# Substitutions in a minibinder against a GIY-YIG domain-containing protein

Target, a GIY-YIG domain-containing protein: MKPTGTHNYFVYILTNKNKTVLYVGVTEDLKERLYYHQNPISEHNRIPFTTKYACYYLVYFERFEDVSQAIDREKQIKKWSRTKKESLINATNPEWRFLNDEI

Starting minibinder: MRKVSKEEFEAVYASGDLKKIDKVLKQVKMVAVHLQGKKPREDVDFLMQIVDQTFEAVDKGDRKKALKYFEVVKNEYLYLLQ

In silico complex, binder last:
């Protein structure tokens, strides 16, 4: 159930099974977006990054009511080094558990 | 949600102003996020990718690349909103 009277926007980080690749994204429906990452539509001429590197596993997310703030945050995180992205993940998810079933 | 017109894209392109490009890119991305569940996924994801590449060019001060990618953003965005 979505929060009452608000819009939901999420900045999230996915990784592959071996945790060697990170993908940062933004969406208004995190569960639906994770489903699409795991079930890519076979379409002409484009293979999504997450399919190419099997980045299906959610390790971090932040919720925003304002899409502008979510985009600013995603842009900020995308610029970070791997080490800084890892620090963000480690602060709330030090075991790097795959959070897909918890959302 | 406020949409960006063809005329606004063209005025900003002609200006060559990286700050104006950045502002339009953010508005485009806000619309694109909204479109993720409403337009074909491949098309929305491509627009999002080009927007992010254009942001990178702007952040590096690469005006030539920013303008080149900005024109691609315009074409893809306007196509999706037809």
């Amino acid at each position: 159930m979505k929060p009452t009277g608000t819009h939901n926007y999420f900045v999230y980080i996915l990784t592959n099974k071996n945790k060697t690749v990170l993908y940062v994204g933004v969406t208004e429906d995190l569960k639906e977006r994770l489903y699409y990452h795991q079930n890519p539509i076979s379409e002409h001429n484009r293979i999504p990054f997450t399919t190419k590197y099997a980045c299906y596993y959610l390790v971090y997310f932040e919720r925003f009511e304002d899409v502008s703030q979510a985009i600013d945050r995603e842009k900020q995180i995308k610029k970070w080094s791997r080490t800084k992205k890892e620090s963000l993940i480690n602060a709330t998810n030090p075991e790097w558990r795959f959070l897909n079933d918890e959302i | 949600m406020r949409k960006v017109s063809k005329e606004e894209f063209e005025a900003v392109y002609a200006s060559g102003d990286l700050k104006k490009i950045d502002k339009v890119l953010k508005q485009v991305k806000m619309v694109a996020v909204h479109l993720q569940g409403k337009k074909p996924r491949e098309d929305v994801d491509f627009l999002m990718q080009i927007v992010d590449q254009t942001f990178e060019a702007v952040d590096k001060g690469d005006r030539k690349k920013a303008l080149k990618y900005f024109e691609v953003v315009k074409n893809e965005y306007l196509y999706l909103l037809q």

All structures and binding outcomes described here came from a model, and none was measured.

## Binder helices 2 and 3

The first design combined Q36->Y, R41->Q and F46->I in the starting binder, and the predicted verdict was a gain. Binder Y36 packed against target R33, whereas Q36 had hydrogen-bonded to target V26 and T27. Binder Q41 left target Y36 for the loop spanning P40 to P48, and binder I46 kept little of the phenylalanine's contact with target R46. The binder also shifted, so no single cause could be assigned. This design became the template, the best so far and the basis for further substitutions.

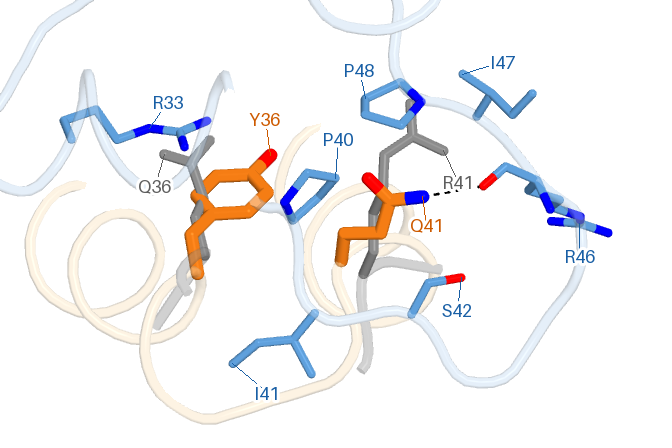
R41->Q and Q36->Y near target R33, I41 and R46, with the old binder overlaid on the new pose (old side chains gray, new ones orange, target residues blue). Throughout, dashed lines are the polar contacts of just the one model drawn; the text follows the consensus of the predictions, so the two can differ.

Predicted binding by the K26->T variant trailed that of the template. Binder K26 had hydrogen-bonded to target S68, lain against I71 and formed a salt bridge with D72. Threonine only grazed I71 as the binder moved, and was probably too short to engage this target helix.

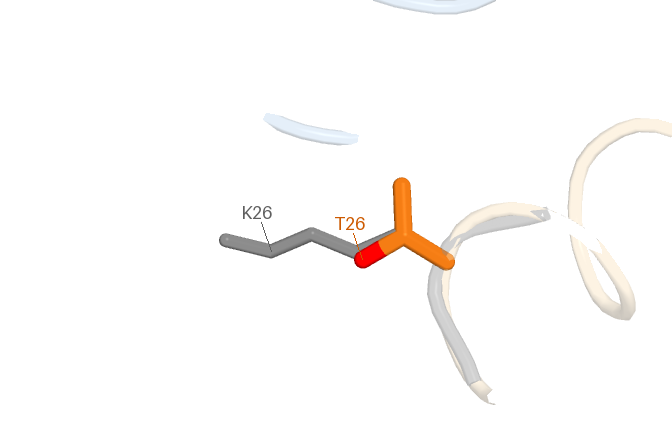
K26->T, with the old binder overlaid on the new pose and no target residue near enough to draw.

When D45->F was introduced, predicted binding declined sharply. Binder D45 had only brushed target P48, and the variant could not be placed reliably. So slight a contact did not explain the loss, although a large ring may have been hard to accommodate there.

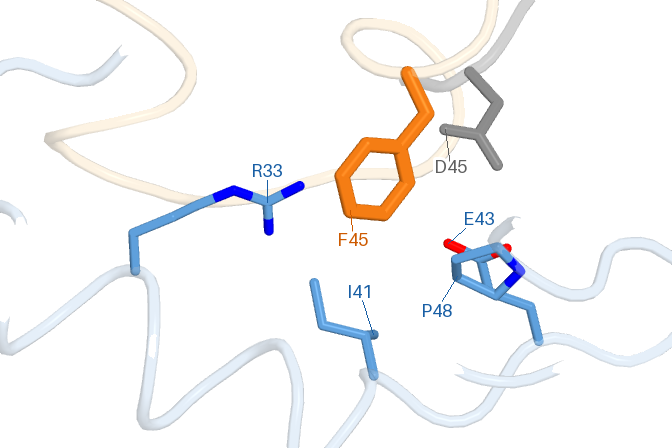
D45->F with target R33, I41, E43 and P48.

The F55->W variant was expected to bind more avidly than the template, and replaced it. Both rings packed against target I71 and K75, but the larger indole plausibly covered more of the isoleucine and the lysine's aliphatic stem. The binder also resettled, bringing its V33 against target V67 and I71.

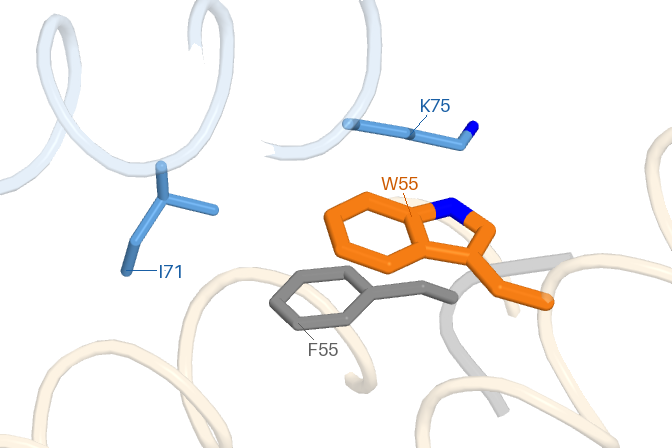
F55->W with target I71 and K75.

Together, V33->L and D59->H were a large loss for predicted binding. Binder V33 had nestled among target Y9, V26, T27, V67 and I71, of which leucine retained only V26, suggesting a poor match in shape. Binder H59 still contacted target K75 and K79 but lacked the aspartate's salt bridges. Either substitution could have been responsible.

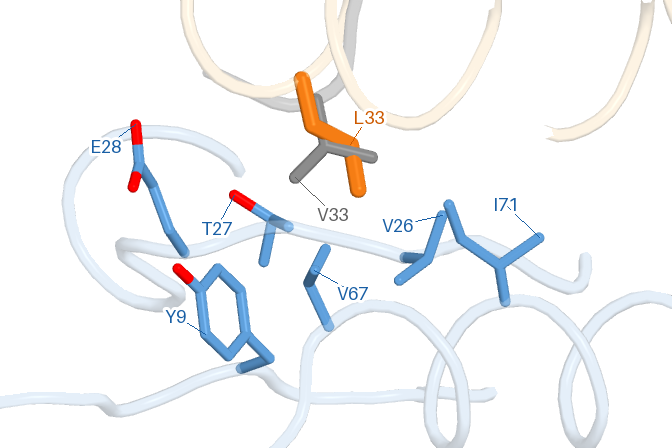
V33->L with target Y9, V26, T27, V67 and I71.

## Around target R33, Y36 and the S42 loop

Y36->Q and Q41->R restored two starting residues, and the computed verdict was a large loss. In the template's resettled pose, binder Y36 and Q41 both hydrogen-bonded to target R33. Binder Q36 returned to target V26 and T27, while binder R41 kept only the packing on target Y36. Losing both partners of the target arginine offered a plausible explanation.

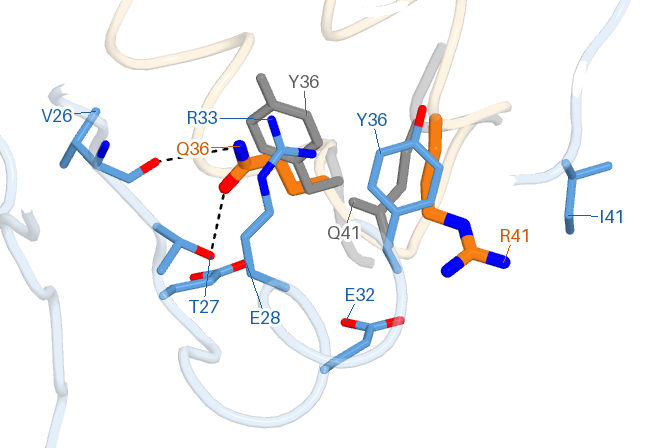
Y36->Q and Q41->R with target V26, T27, R33 and Y36.

Modelled binding by the variant carrying E42->M and D52->E fell far below that of the template. Binder E42 had lain against target S42 and made a backbone hydrogen bond to target Y36. Binder D52 had paired with target K78, close to the like-charged E74. The variant had no dependable placement, leaving the cause unresolved.

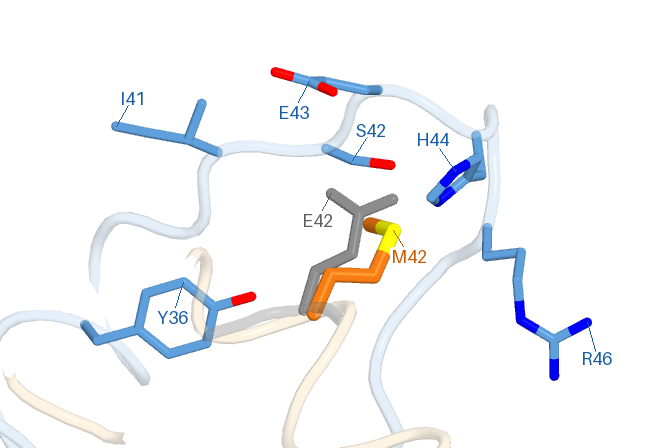
E42->M with target Y36, S42 and H44, the variant overlaid on the template's pose.

When Q41->H and Y69->L were introduced, predicted binding improved, and both entered the template. Binder H41 preserved the hydrogen bond to target R33 and extended its packing from target Y36 to E32 and R33, as suits a flat, polar ring. Binder position 69 made no lasting target contact with either residue. The histidine was thus the likelier contributor, though it was not tested alone.

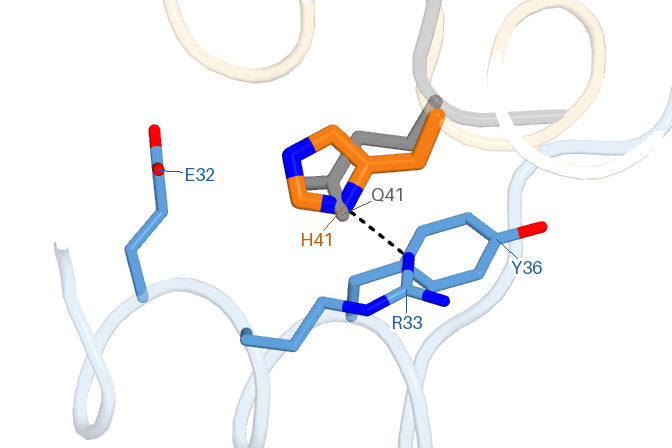
Q41->H with target E32, R33 and Y36.

The variant with Y36->Q, W55->F and K60->A was expected to bind far less avidly than the template. Binder Q36 regained its bonds to target V26 and T27 but lacked the tyrosine's hydrogen bond to target R33. Binder F55 touched target K75 without reaching I71, and position 60 had no stable contact before or after. The smaller side chains at 36 and 55 seemed the more probable causes.

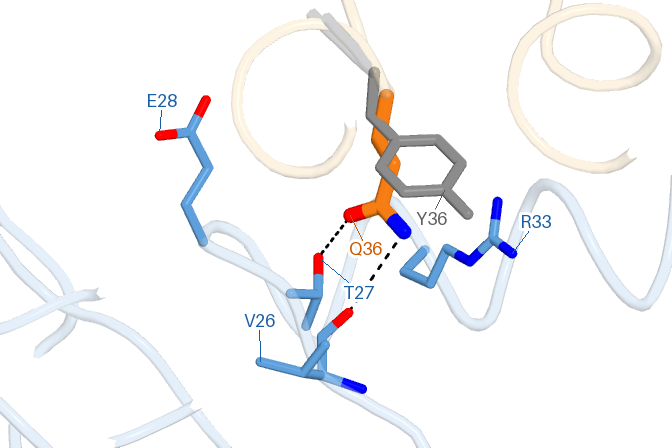
Y36->Q with target V26, T27, E28 and R33.

Jointly, E42->D and I46->K were a gain for predicted binding, and this design became the template. Binder D42 retained the hydrogen bond and packing with target S42 but gave up the glutamate's contacts with target E43 and H44. Binder I46 had scarcely met target R46, and the lysine found no consistent partner. These contacts did not account for the improvement.

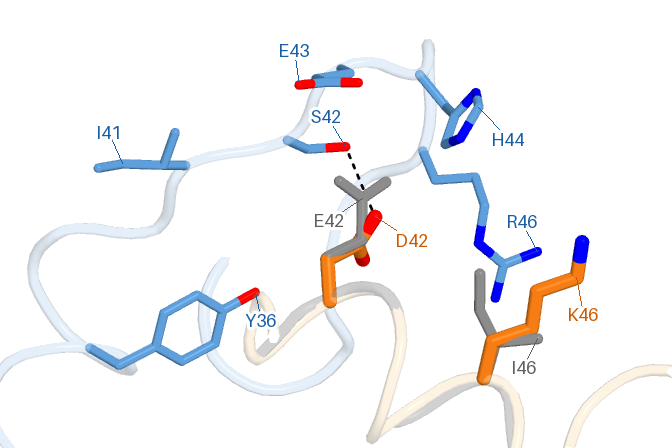
E42->D and I46->K with target S42, E43, H44 and R46.

## The target's S68 to K79 helix and the Y9 patch

For K26->Q, W55->L and D59->N together, the predicted verdict was a large loss. Binder Q26 hydrogen-bonded to target D72 in place of the lysine's salt bridge and S68 contacts. Binder L55 lost target I71 and hardly reached K75, while binder N59 gave up the salt bridges to target K75 and K79. Packing and charge pairing receded together along this helix, so their effects could not be separated.

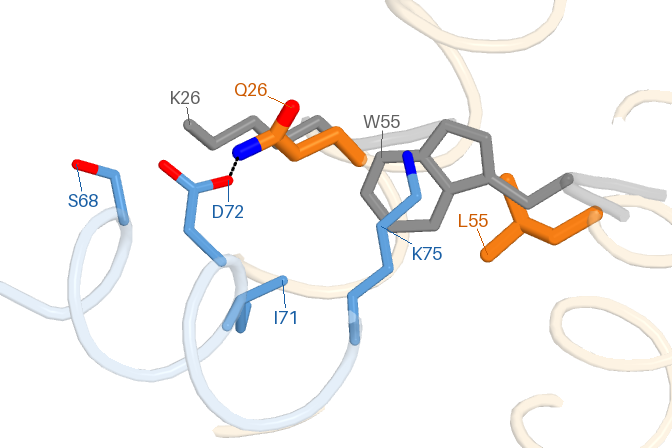
K26->Q and W55->L with target S68, I71, D72 and K75.

Computed binding by the variant with H34->F and M48->P trailed the template's by a wide margin. Binder H34 had hydrogen-bonded to target Y9 and packed against Y9, E28 and V67. Phenylalanine, which has no polar ring atoms, only skimmed E28. Binder M48 had made little contact, but proline there may have distorted helix 3, giving a second possible cause.

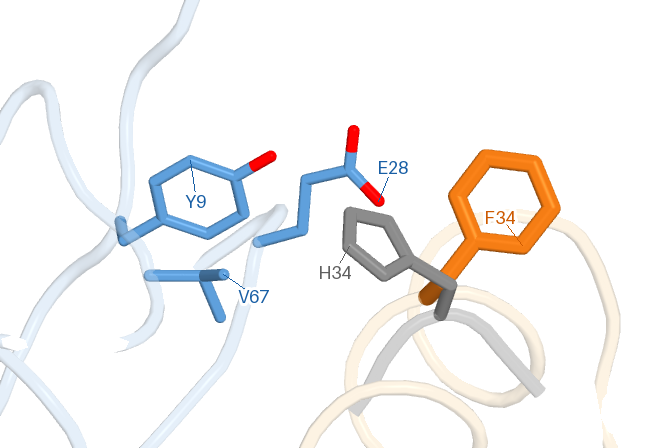
H34->F with target Y9, E28 and V67.

## Across the interface

When Y36->Q, H41->R and W55->F were introduced, modelled binding declined. Binder R41 gained a salt bridge to target E32, but neither it nor binder Q36 contacted target R33. Binder F55 again missed target I71. The new charge pair apparently did not make up for the lost ring contacts.

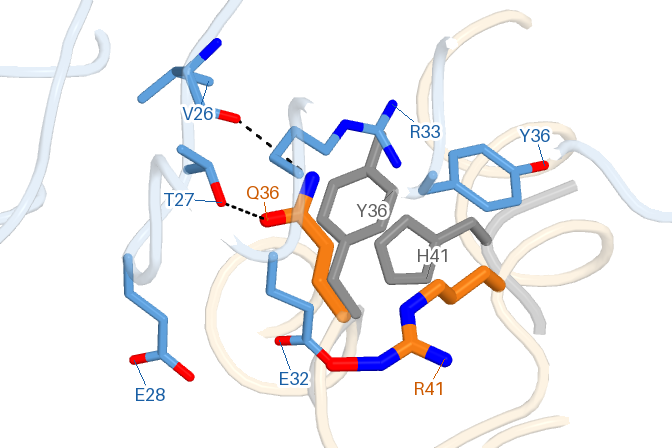
Y36->Q and H41->R with target T27, E32, R33 and Y36.

The variant with H41->R and D42->E was expected to bind about as well as the template, which was retained. Binder R41 exchanged contacts with target E32 and R33 for packing on target I41 and a hydrogen bond to the N39 backbone. Binder E42 lost the bond to target S42. Arginine was therefore tolerated in this setting, which pointed toward binder positions 36 and 55 in the earlier losses that included it.

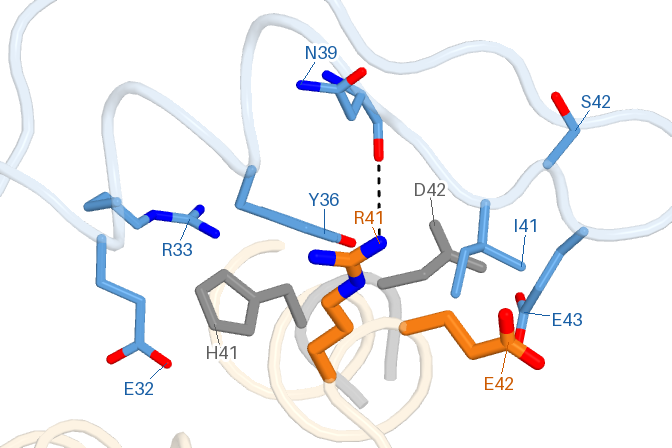
H41->R and D42->E with target R33, Y36, N39, I41 and S42.

The combination of K26->L, D42->A and D59->G was predicted to be binding-neutral and was not adopted. Binder L26 packed on target I71 instead of engaging S68 and D72, and binder G59 lost the salt bridges to target K75 and K79. Binder A42 lay against target S42 and P48, with a backbone hydrogen bond to target I41. Either the new contacts compensated, or the lost polar ones had contributed little.

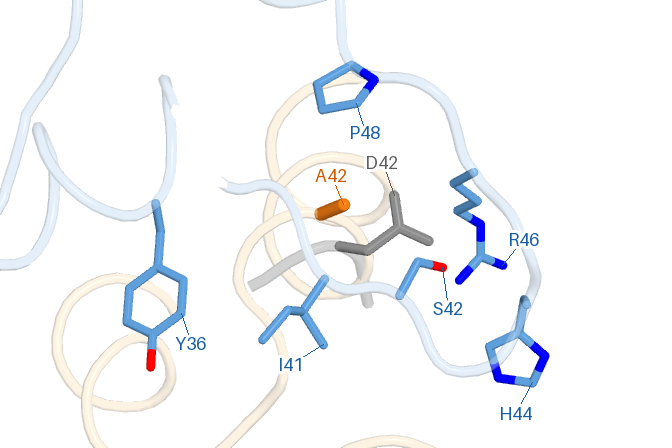
D42->A with target I41, S42 and P48.

Q49->M received a neutral predicted verdict, and the template stood. Binder Q49 had hydrogen-bonded to target R46, whereas methionine made no persistent contact. That bond appeared dispensable, as is common where water competes for polar groups.

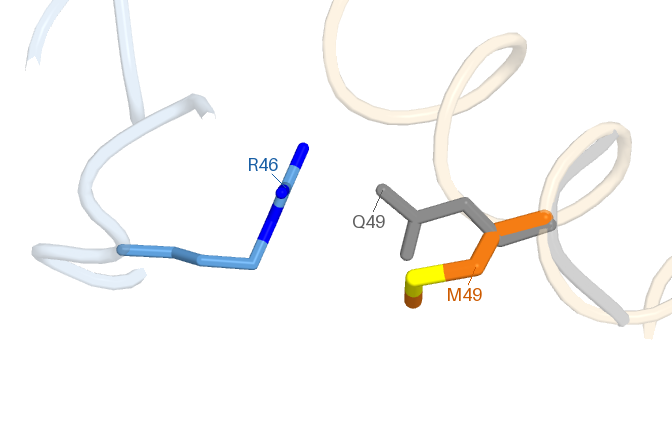
Q49->M with target R46.

Predicted binding by the variant with M30->Q and D52->H fell well short of the template's. Binder Q30 touched the same target V67, S68 and I71 as methionine, but brought a polar amide to a largely nonpolar patch. Binder H52 lost the salt bridge to target K78, and binder V33 and W55 both lost contact with target I71. Either substitution might have loosened this packing.

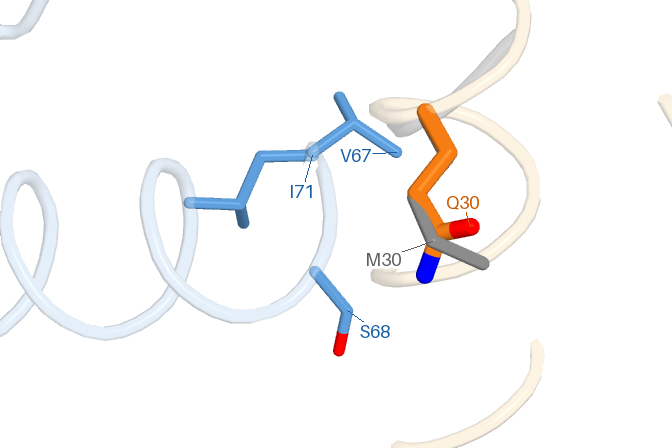
M30->Q with target V67, S68 and I71.

## The resulting interface

The best design carried Q36->Y, R41->H, E42->D, F46->K, F55->W and Y69->L. Its interface was modelled with confidence, and it was predicted to bind far better than the starting binder.

Best design: MRKVSKEEFEAVYASGDLKKIDKVLKQVKMVAVHLYGKKPHDDVDKLMQIVDQTWEAVDKGDRKKALKLFEVVKNEYLYLLQ

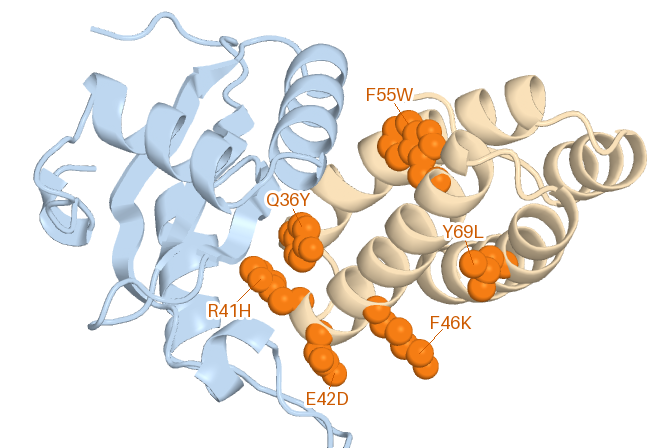
The final complex, with the target pale blue, the binder pale orange and side chains that differ from the start as orange spheres.

The predictions favored close nonpolar packing around target V67 and I71, supplied by binder M30, the compact V33 and a large aromatic at 55. Tryptophan there was the only gain traced to a single substitution. They also favored rings able to hydrogen-bond: binder H34 against target Y9, and binder Y36 and H41 against target R33, although arginine could serve at 41. Most of these preferences were inferred from combined substitutions.

The polar contacts appeared more negotiable. Binder position 26 seemed to need enough reach to engage the target helix, as lysine or leucine did, and position 42 accepted aspartate, glutamate or alanine in suitable combinations. Binder D45 and D52, paired with target R33 and K78, were best kept, whereas the bonds made by binder Q49 and D59 could be given up in some designs.

The predictions argued against threonine at binder position 26 and phenylalanine at 45. With less certainty, they disfavored glutamine at 30 or 36, leucine at 33, phenylalanine at 34, methionine at 42, proline within helix 3 and a smaller side chain at 55.